# Mutating an antibody Fv against chorismate mutase

Target, chorismate mutase from Hyphomicrobiales: MSGRASDEFPLAPLRVEIDAVDAEIVGLLARRLGIVERVIAIKQEHGLPALLPDRVEEVVAHVREKASQGGVPPDLAETLWRAMIDWTIAYEERRLPEPRS

Starting Fv, each chain numbered sequentially: VH: DVKLVESGGGLVKLGGSLKLSCAASGFSLRFHSMSWVRQTPEKRLELVAVIKKIGGSKYYPDTVKGRFTISRDNAQNTLYLQMSSLKSEDTALYYCARYPSSYIKLMDYWGQGTTLTVSS VL: DVVMTQTPLSLPVSLGDQASISCRSSQSLVDSYGVTHLHWYLQKPGQSPKLLIYKVRYLYSGVPDRFSGSGSGTDFTLKISRVEAEDLGVYFCSQSLSELITFGGGTKLEIK

Predicted structure:
């Protein structure tokens, strides 16, 4: 390992490209969170819970299909979306007051 | 279609050991927390083991801790329950069950069950 | 451990009757987010348990709207507005406040 100059390191241009893609991904996550806020408002209005098990599986099936079509391993998409969905359910629960019984 | 099929039950003497299997189809086991729940002859339901999807953290009630081990083989899509030092109170119908979410811990799919009988 | 106590143990009914099943927990089932972790399962004769109601009041997919759940804290009720033959079986309440889920002793809904 002899690469001492950072400007000449062969991975630096690829790291710049990945960083740019990661910024775009975060931007899309922000848009998605904005949509989640609107979903919360509708769930509050109609007395719906954050967790809808059939919808979770529907979302996962959809992203697996899109991943396959786009040349992305479906298991990668499922891994990422299930982590995000789990976080989102907890986020929604904090904002969805329980109805009075 | 989600399906869970338990196997490996049978008749075992006190102090013996047995390994149960749960074959999953219609979903990938590695993406779900899973549990074993037993139903005693008195029809009571008791959780005996949980394995979390991420990190594989395992939880056991005191009644079986140290005697039972939950595990899974994601490549075979199969969940296991290794039981040792079996007692008469371990006689039960053993189900595996799937969780739809990590936060709201409920069991949306259950298998048909496999019976363990512990005899003196 | 969180102890779940169901009453009655047996509930004989005629078809078309209203049925009411009580479940009481030894401690509050409300977590730090204000979410109540109380669920109901139905085990029909010869079958495994199936999820019926989650988070006190929400019907699982495919569960008819004659089922309802209510309650708060430690005291919960499942009601069936008009019992049908397919509703017969054993009803279990369950808490999942922690990873160590516990179940009530069951209520058998049966024809008198």
């Amino acid at each position: 390992m002899s690469g001492r100059a950072s400007d000449e390191f062969p991975l630096a241009p690829l790291r710049v490209e990945i960083d740019a893609v990661d910024a775009e991904i975060v931007g899309l996550l922000a848009r998605r969170l904005g949509i989640v806020e609107r979903v919360i408002a509708i769930k509050q209005e109609h007395g719906l819970p954050a967790l809808l098990p059939d919808r979770v599986e529907e979302v996962v099936a959809h992203v697996r299909e899109k991943a396959s079509q786009g040349g992305v391993p479906p298991d990668l998409a499922e891994t990422l979306w299930r982590a995000m969905i789990d976080w989102t359910i907890a986020y929604e629960e904090r904002r969805l007051p329980e109805p009075r019984s | 279609d989600v399906k869970l099929v338990e196997s490996g039950g049978g008749l075992v003497k006190l102090g013996g050991s047995l390994k149960l299997s749960c074959a999953a189809s219609g979903f990938s086991l590695r993406f779900h927390s899973m549990s074993w729940v037993r139903q005693t002859p008195e029809k009571r339901l008791e959780l005996v083991a949980v394995i979390k999807k991420i990190g594989g953290s395992k939880y056991y009630p005191d009644t079986v801790k140290g005697r039972f081990t939950i595990s899974r083989d994601n490549a075979q899509n199969t969940l296991y329950l290794q039981m040792s030092s079996l007692k008469s109170e371990d006689t039960a119908l053993y189900y595996c069950a799937r969780y739809p979410s990590s936060y709201i811990k409920l069991m949306d799919y259950w298998g048909q069950g496999t019976t363990l009988t512990v005899s003196s | 451990d969180v102890v779940m106590t169901q009453t009655p143990l047996s509930l004989p009914v005629s078809l078309g009757d209203q049925a009411s099943i009580s479940c009481r927990s030894s401690q509050s089932l409300v977590d730090s987010y204000g979410v109540t972790h109380l669920h109901w399962y139905l085990q029909k004769p010869g079958q495994s348990p199936k999820l019926l109601i989650y988070k006190v009041r929400y019907l699982y997919s495919g569960v008819p709207d004659r089922f309802s759940g209510s309650g708060s804290g430690t005291d919960f009720t499942l009601k069936i507005s008009r019992v049908e033959a397919e509703d017969l079986g054993v009803y279990f309440c369950s808490q999942s406040l922690s990873e160590l889920i516990t179940f009530g002793g069951g209520t058998k809904l049966e024809i008198k």

Every structure and binding outcome here comes from prediction, not measurement.

## Step 1: heavy S102P/Y103V

In CDR-H3, heavy S102 hydrogen-bonds to target D86, and heavy Y103 lies against target A90 and E93. Once S102P/Y103V is introduced, the predicted interaction strengthens, and this becomes the parent.

The proline rests on target D86 and the valine on D86, I89 and A90. Heavy P100 also gains target P53, though CDR-H1 loses some contact. Compact nonpolar side chains seem to suit this helix, but I can't credit either mutation alone.

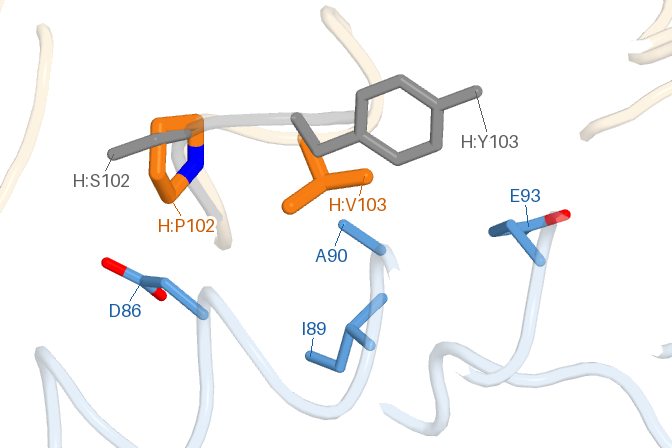
Heavy S102P/Y103V by target D86, I89, A90 and E93, with old side chains gray, new ones orange and target residues blue. In every panel, a dashed line is a polar contact in that particular model; the discussion ignores those that don't recur across predictions.

## Step 2: heavy R30S/P100R, light Y58N

Heavy R30 forms a salt bridge with target D75, heavy P100 touches target P53, and light Y58 covers target L48 and P49. Here's my read: probably a large loss in affinity, so the parent stays.

No reliable pose emerges. Removing a charge pair and an aromatic ring could both hurt, as could replacing a loop-stiffening proline.

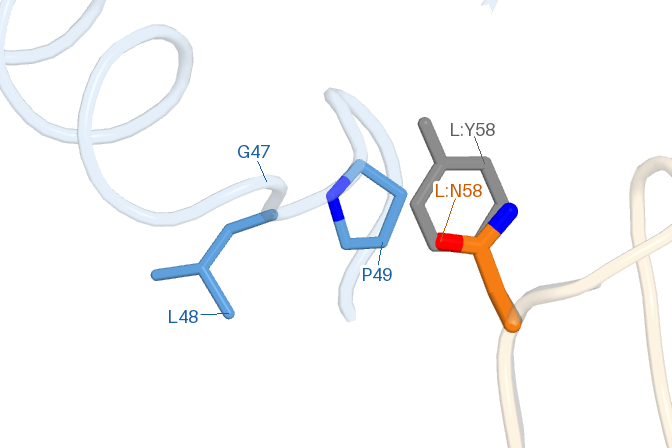
Light Y58N overlaid on the parent's pose, near target G47, L48 and P49.

## Step 3: heavy K53Y, light V30L

Heavy K53 in CDR-H2 pairs with target D86, while light V30 in CDR-L1 has no steady contact. The predicted binding call is a large loss, and both mutations are dropped.

The variant can't be placed confidently. I suspect the missing positive charge, although the light mutation could contribute.

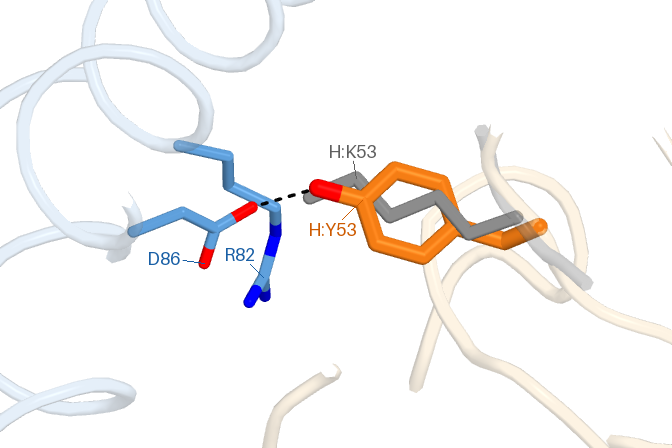
Heavy K53Y with target R82 and D86.

## Step 4: heavy P100F, light R57Y/Y58F

Heavy P100 sits on target P53. In CDR-L2, light R57 meets target P99, and light Y58 meets target L48 and P49. With these mutations in, the modelled interaction weakens, so the parent stands.

Heavy F100 spreads over target L51, P53, V56 and E57. Both light positions keep their partners, and light F58 adds target P99. These broader contacts don't explain the loss.

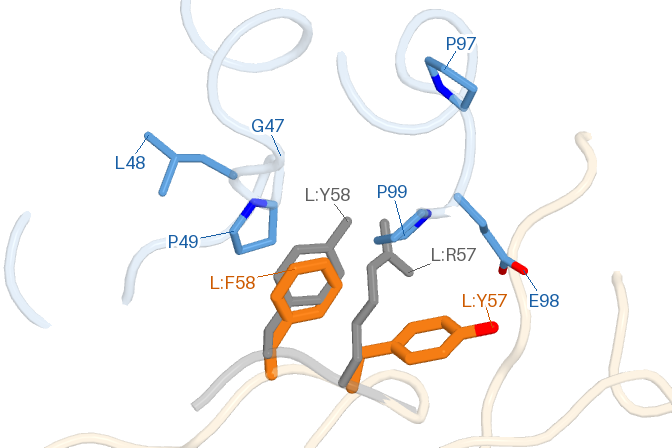
Light R57Y/Y58F among target L48, P49 and P99.

## Step 5: light V35N

In the parent, light V35 of CDR-L1 only grazes target E93 and E98. My read on V35N: probably a gain in affinity, and it carries forward.

The asparagine hydrogen-bonds to the backbone of target E93, which valine's side chain cannot do. That plausibly outweighs losing light T36's hydrogen bond to target E98 and light R57's contact with target P99.

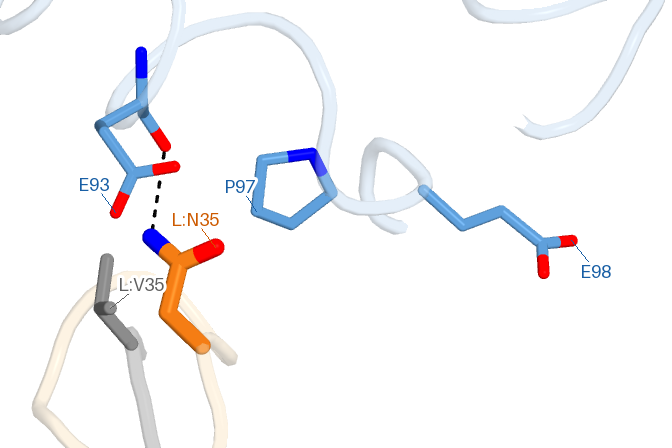
Light V35N beside target E93, P97 and E98.

## Step 6: heavy F31H/H32F/S33V

In CDR-H1, heavy F31 lies on target E78, T79 and R82, heavy H32 brushes target E57 and R82, and heavy S33 has no steady partner. The computed binding call is a gain, giving a new parent.

Heavy H31 keeps the same neighbors, F32 settles against target R82, and V33 still makes no lasting contact. Better packing around the arginine may help, but the mutations aren't tested separately.

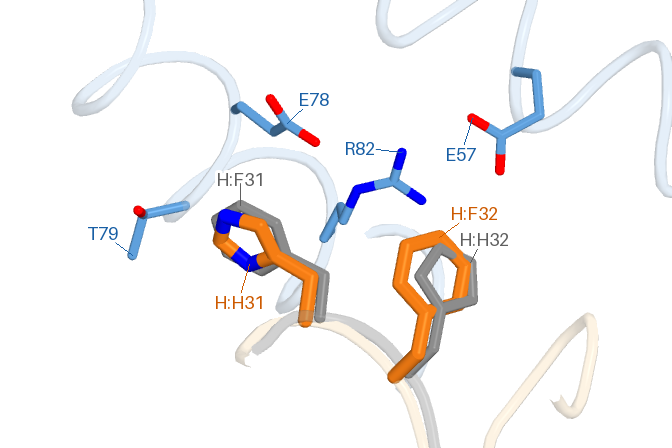
Heavy F31H/H32F near target E57, E78, T79 and R82.

## Step 7: heavy V103L, light Y60H

Heavy V103 nestles against target D86, I89 and A90, and light Y60 in CDR-L2 leans on target P53. Once both change, the predicted interaction weakens sharply, and the pair is discarded.

The leucine misses target I89, and the histidine has no stable contact. Leucine's shape may fit the helix poorly, or the smaller ring may fall short of the target proline.

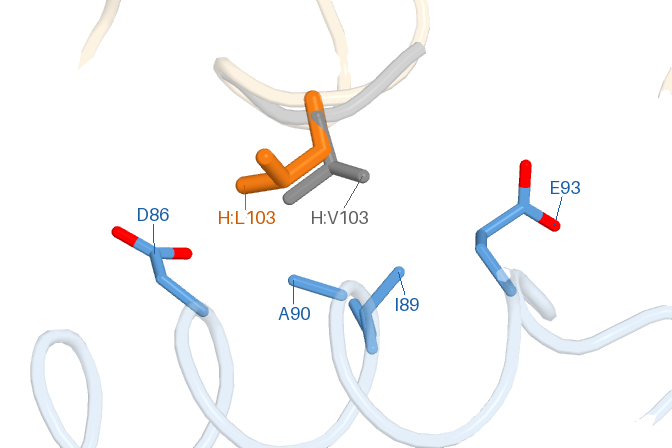
Heavy V103L against target D86, I89, A90 and E93.

## Step 8: light R57K

Light R57 now just skims target G47. Here's my read on R57K: probably no real difference, so the parent keeps arginine.

The lysine touches target P99. This looks like a peripheral position where either long, positive side chain will do.

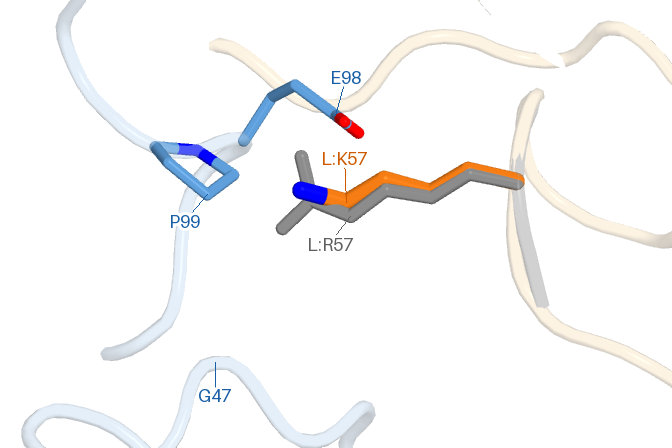
Light R57K near target G47, E98 and P99.

## Step 9: heavy I104Y, light N35T

Heavy I104 in CDR-H3 contacts target L51 and E93. Light N35 bonds to the backbone of target E93 and touches P97. The predicted binding call is a large loss, and neither mutation is kept.

The tyrosine retains isoleucine's partners, and both new residues hydrogen-bond to target E93, but asparagine's backbone bond and P97 contact are gone. Those losses, or tyrosine's bulk, may cost more than the new bonds return.

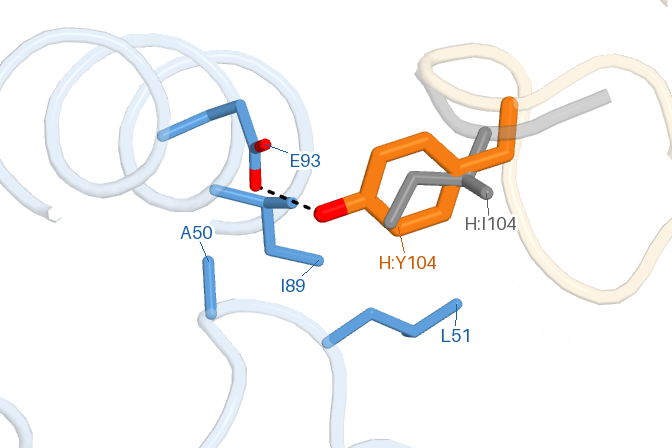
Heavy I104Y amid target A50, L51, I89 and E93.

## Step 10: heavy K53Y/S101V

Heavy K53 holds its salt bridge to target D86, and heavy S101 in CDR-H3 touches target L51. Once K53Y/S101V goes in, the computed interaction weakens, leaving the parent in place.

The valine reaches target L51, V56 and I89, and neighboring residues gain contacts, though heavy P100 loses target P53. The tyrosine merely brushes target A83. Extra packing apparently can't replace the salt bridge.

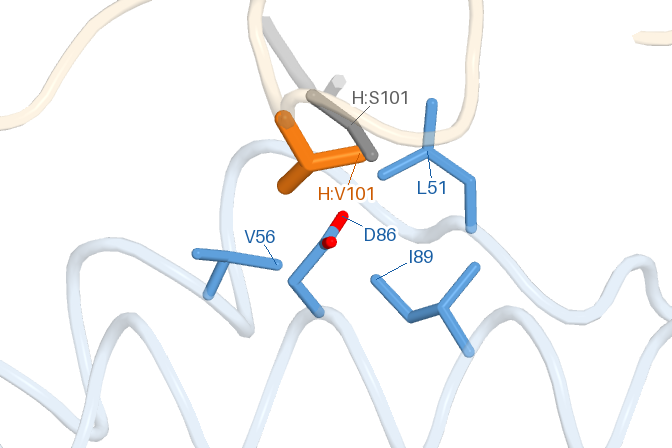
Heavy S101V with target L51, V56, D86 and I89.

## Step 11: heavy V103D, light Y33S/Y54I

Heavy V103 sits on target D86, I89 and A90, and light Y33 on target R94. Light Y54, a framework residue, covers target P49 and hydrogen-bonds to the L51 backbone. My read: probably a large drop in affinity, so nothing carries forward.

The pose is too uncertain to read. Aspartate beside target D86 is likely repulsive, and both tyrosine rings are removed as well.

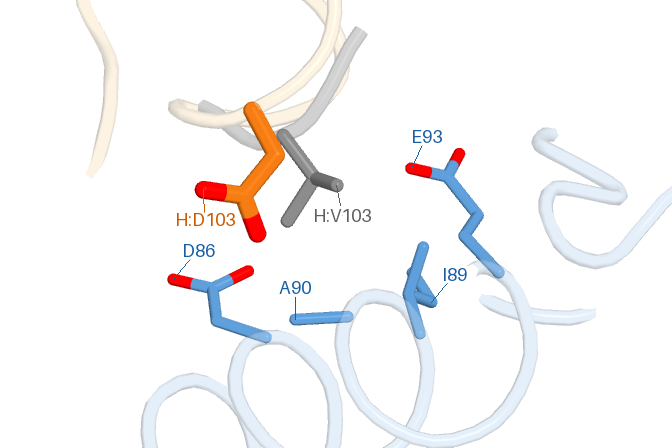
Heavy V103D with target D86, I89, A90 and E93.

## Step 12: light Y54W/Y58S

These tyrosines share a target loop, with light Y54 at P49 and the L51 backbone, and light Y58 at L48 and P49. The modelled binding call is a large loss, and the parent stays.

Tryptophan touches target P49 and L51 without the hydrogen bond, serine hardly reaches P49, and light Y60 loses target P53. The loop seems to need a well-placed hydroxyl, broad aromatic cover, or both.

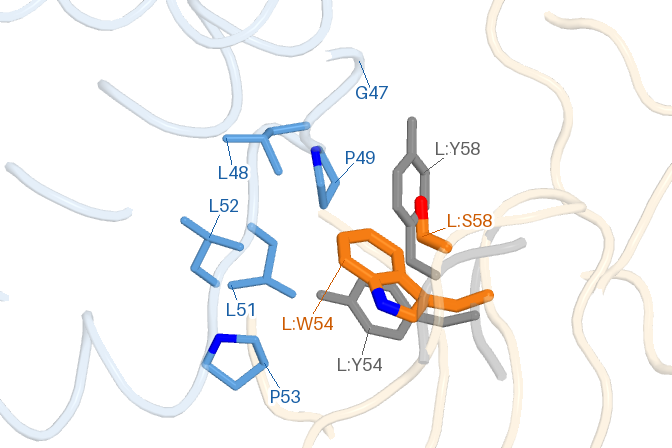
Light Y54W/Y58S along the target loop from G47 to P53.

## Step 13: heavy P102N, light Y60M

Heavy P102 rests on target D86, and light Y60 on target P53. Once both are replaced, the predicted interaction weakens, so they are left as they were.

Methionine keeps the target P53 contact, while asparagine only grazes D86. New contacts appear elsewhere, including a salt bridge from heavy R30 to target D75, so contacts alone don't settle it. Proline's rigidity may matter.

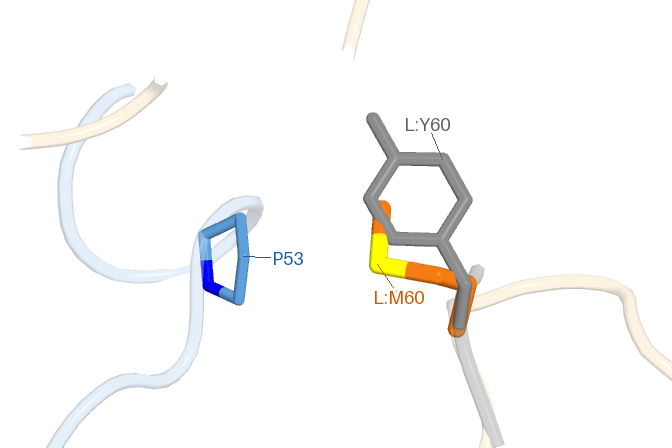
Light Y60M beside target P53.

## Step 14: heavy K53L, light Y54V

Heavy K53 pairs with target D86, and light Y54 engages target P49 and the L51 backbone. Here's my read: probably a steep loss in affinity, and the parent is retained.

Neither replacement keeps a steady contact. These aliphatic side chains can supply neither the salt bridge nor the hydrogen bond, which likely accounts for the drop.

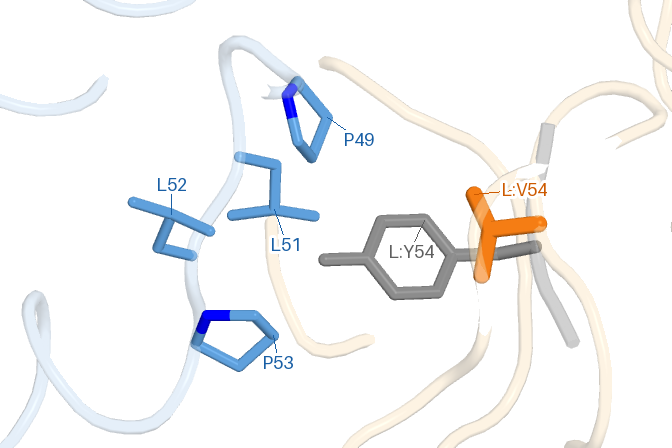
Light Y54V near target P49, L51, L52 and P53.

## Step 15: heavy H31R/S101R, light Y58E

Heavy H31 contacts target E78, T79 and R82, heavy S101 target L51, and light Y58 target L48 and P49. The predicted binding call is a large loss, so the set is dropped.

There is no trustworthy pose. My guess is that charges sit badly against the target's nonpolar loop residues, and heavy R31 may repel target R82.

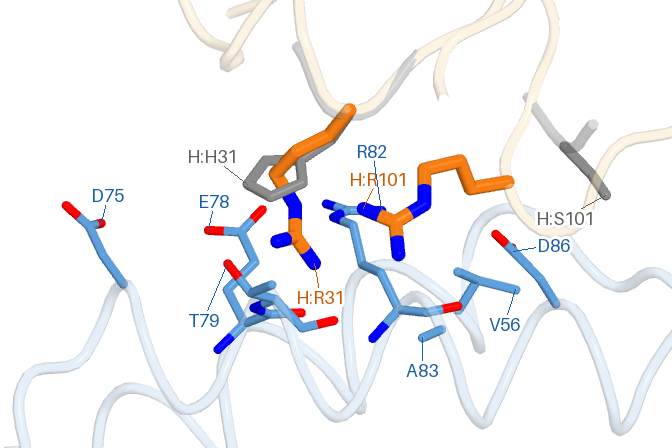
Heavy H31R/S101R overlaid on the parent's pose, near target V56, E78, T79, R82 and D86.

## Step 16: heavy P102R

Heavy P102 lies against target D86. Once P102R is introduced, the modelled interaction weakens, and proline stays.

Arginine keeps that contact and adds a salt bridge to target D86. Heavy S101 also bonds to D86, and heavy R30 pairs with target D75. Since the contacts look favorable, I infer that proline helps by shaping CDR-H3, which would fit step 13 too.

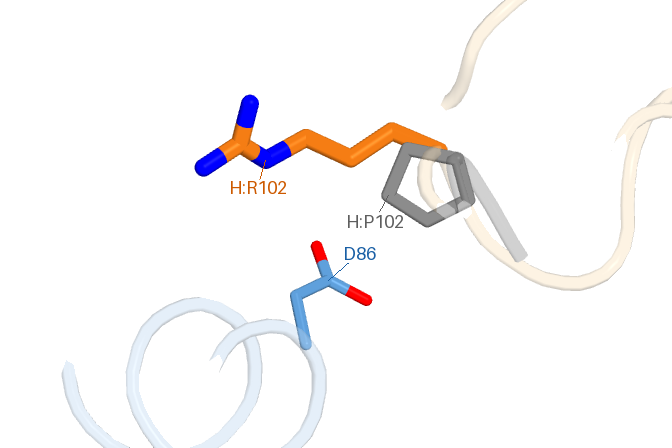
Heavy P102R beside target D86.

## Step 17: heavy S101W, light R57V

Heavy S101 touches target L51, and light R57 skims target G47. My read: probably a loss in affinity, leaving the parent unchanged.

Tryptophan spans target L51, P53, V56 and E57 and hydrogen-bonds to E57, while valine grazes target R100. Meanwhile heavy H31, heavy P100 and light Y58 lose target R82, P53 and L48, respectively. The large ring may be nudging the Fv out of position.

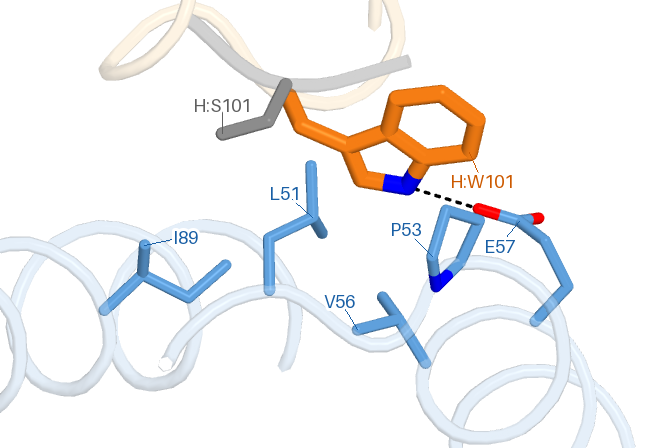
Heavy S101W among target L51, P53, V56, E57 and I89.

## The resulting design

The best design is the parent from step 6, carrying heavy F31H/H32F/S33V/S102P/Y103V and light V35N. It is predicted to bind far better than the start, with moderate confidence in the modelled interface.

Final sequence: VH: DVKLVESGGGLVKLGGSLKLSCAASGFSLRHFVMSWVRQTPEKRLELVAVIKKIGGSKYYPDTVKGRFTISRDNAQNTLYLQMSSLKSEDTALYYCARYPSPVIKLMDYWGQGTTLTVSS VL: DVVMTQTPLSLPVSLGDQASISCRSSQSLVDSYGNTHLHWYLQKPGQSPKLLIYKVRYLYSGVPDRFSGSGSGTDFTLKISRVEAEDLGVYFCSQSLSELITFGGGTKLEIK

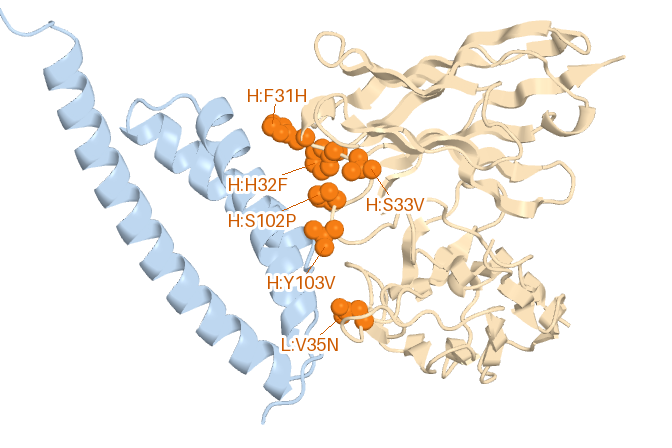
The whole final complex, with the target pale blue, the binder pale orange and the mutated side chains as orange spheres.

## What this target wants

Along the target helix from E78 to R94, the predictions favor a positive charge at heavy 53 for D86 and compact nonpolar residues at heavy P102, V103 and I104. Rings at heavy 31 and 32 cover target R82. Light N35 supplies a hydrogen bond to the backbone of target E93. Light K55 pairs with that glutamate and light Y33 covers target R94, though neither is tested alone.

On the target loop from L48 to P53, they favor keeping light Y54, Y58 and Y60, with small residues at heavy 100 and 101. Most of that evidence comes from combined mutations. Light 57 accepts arginine or lysine.

The predictions argue against removing heavy K53, heavy P102 or the light tyrosines, enlarging CDR-H3 side chains, and placing charges against nonpolar patches. Added contacts alone are a poor guide, since several variants gain them and still lose predicted affinity.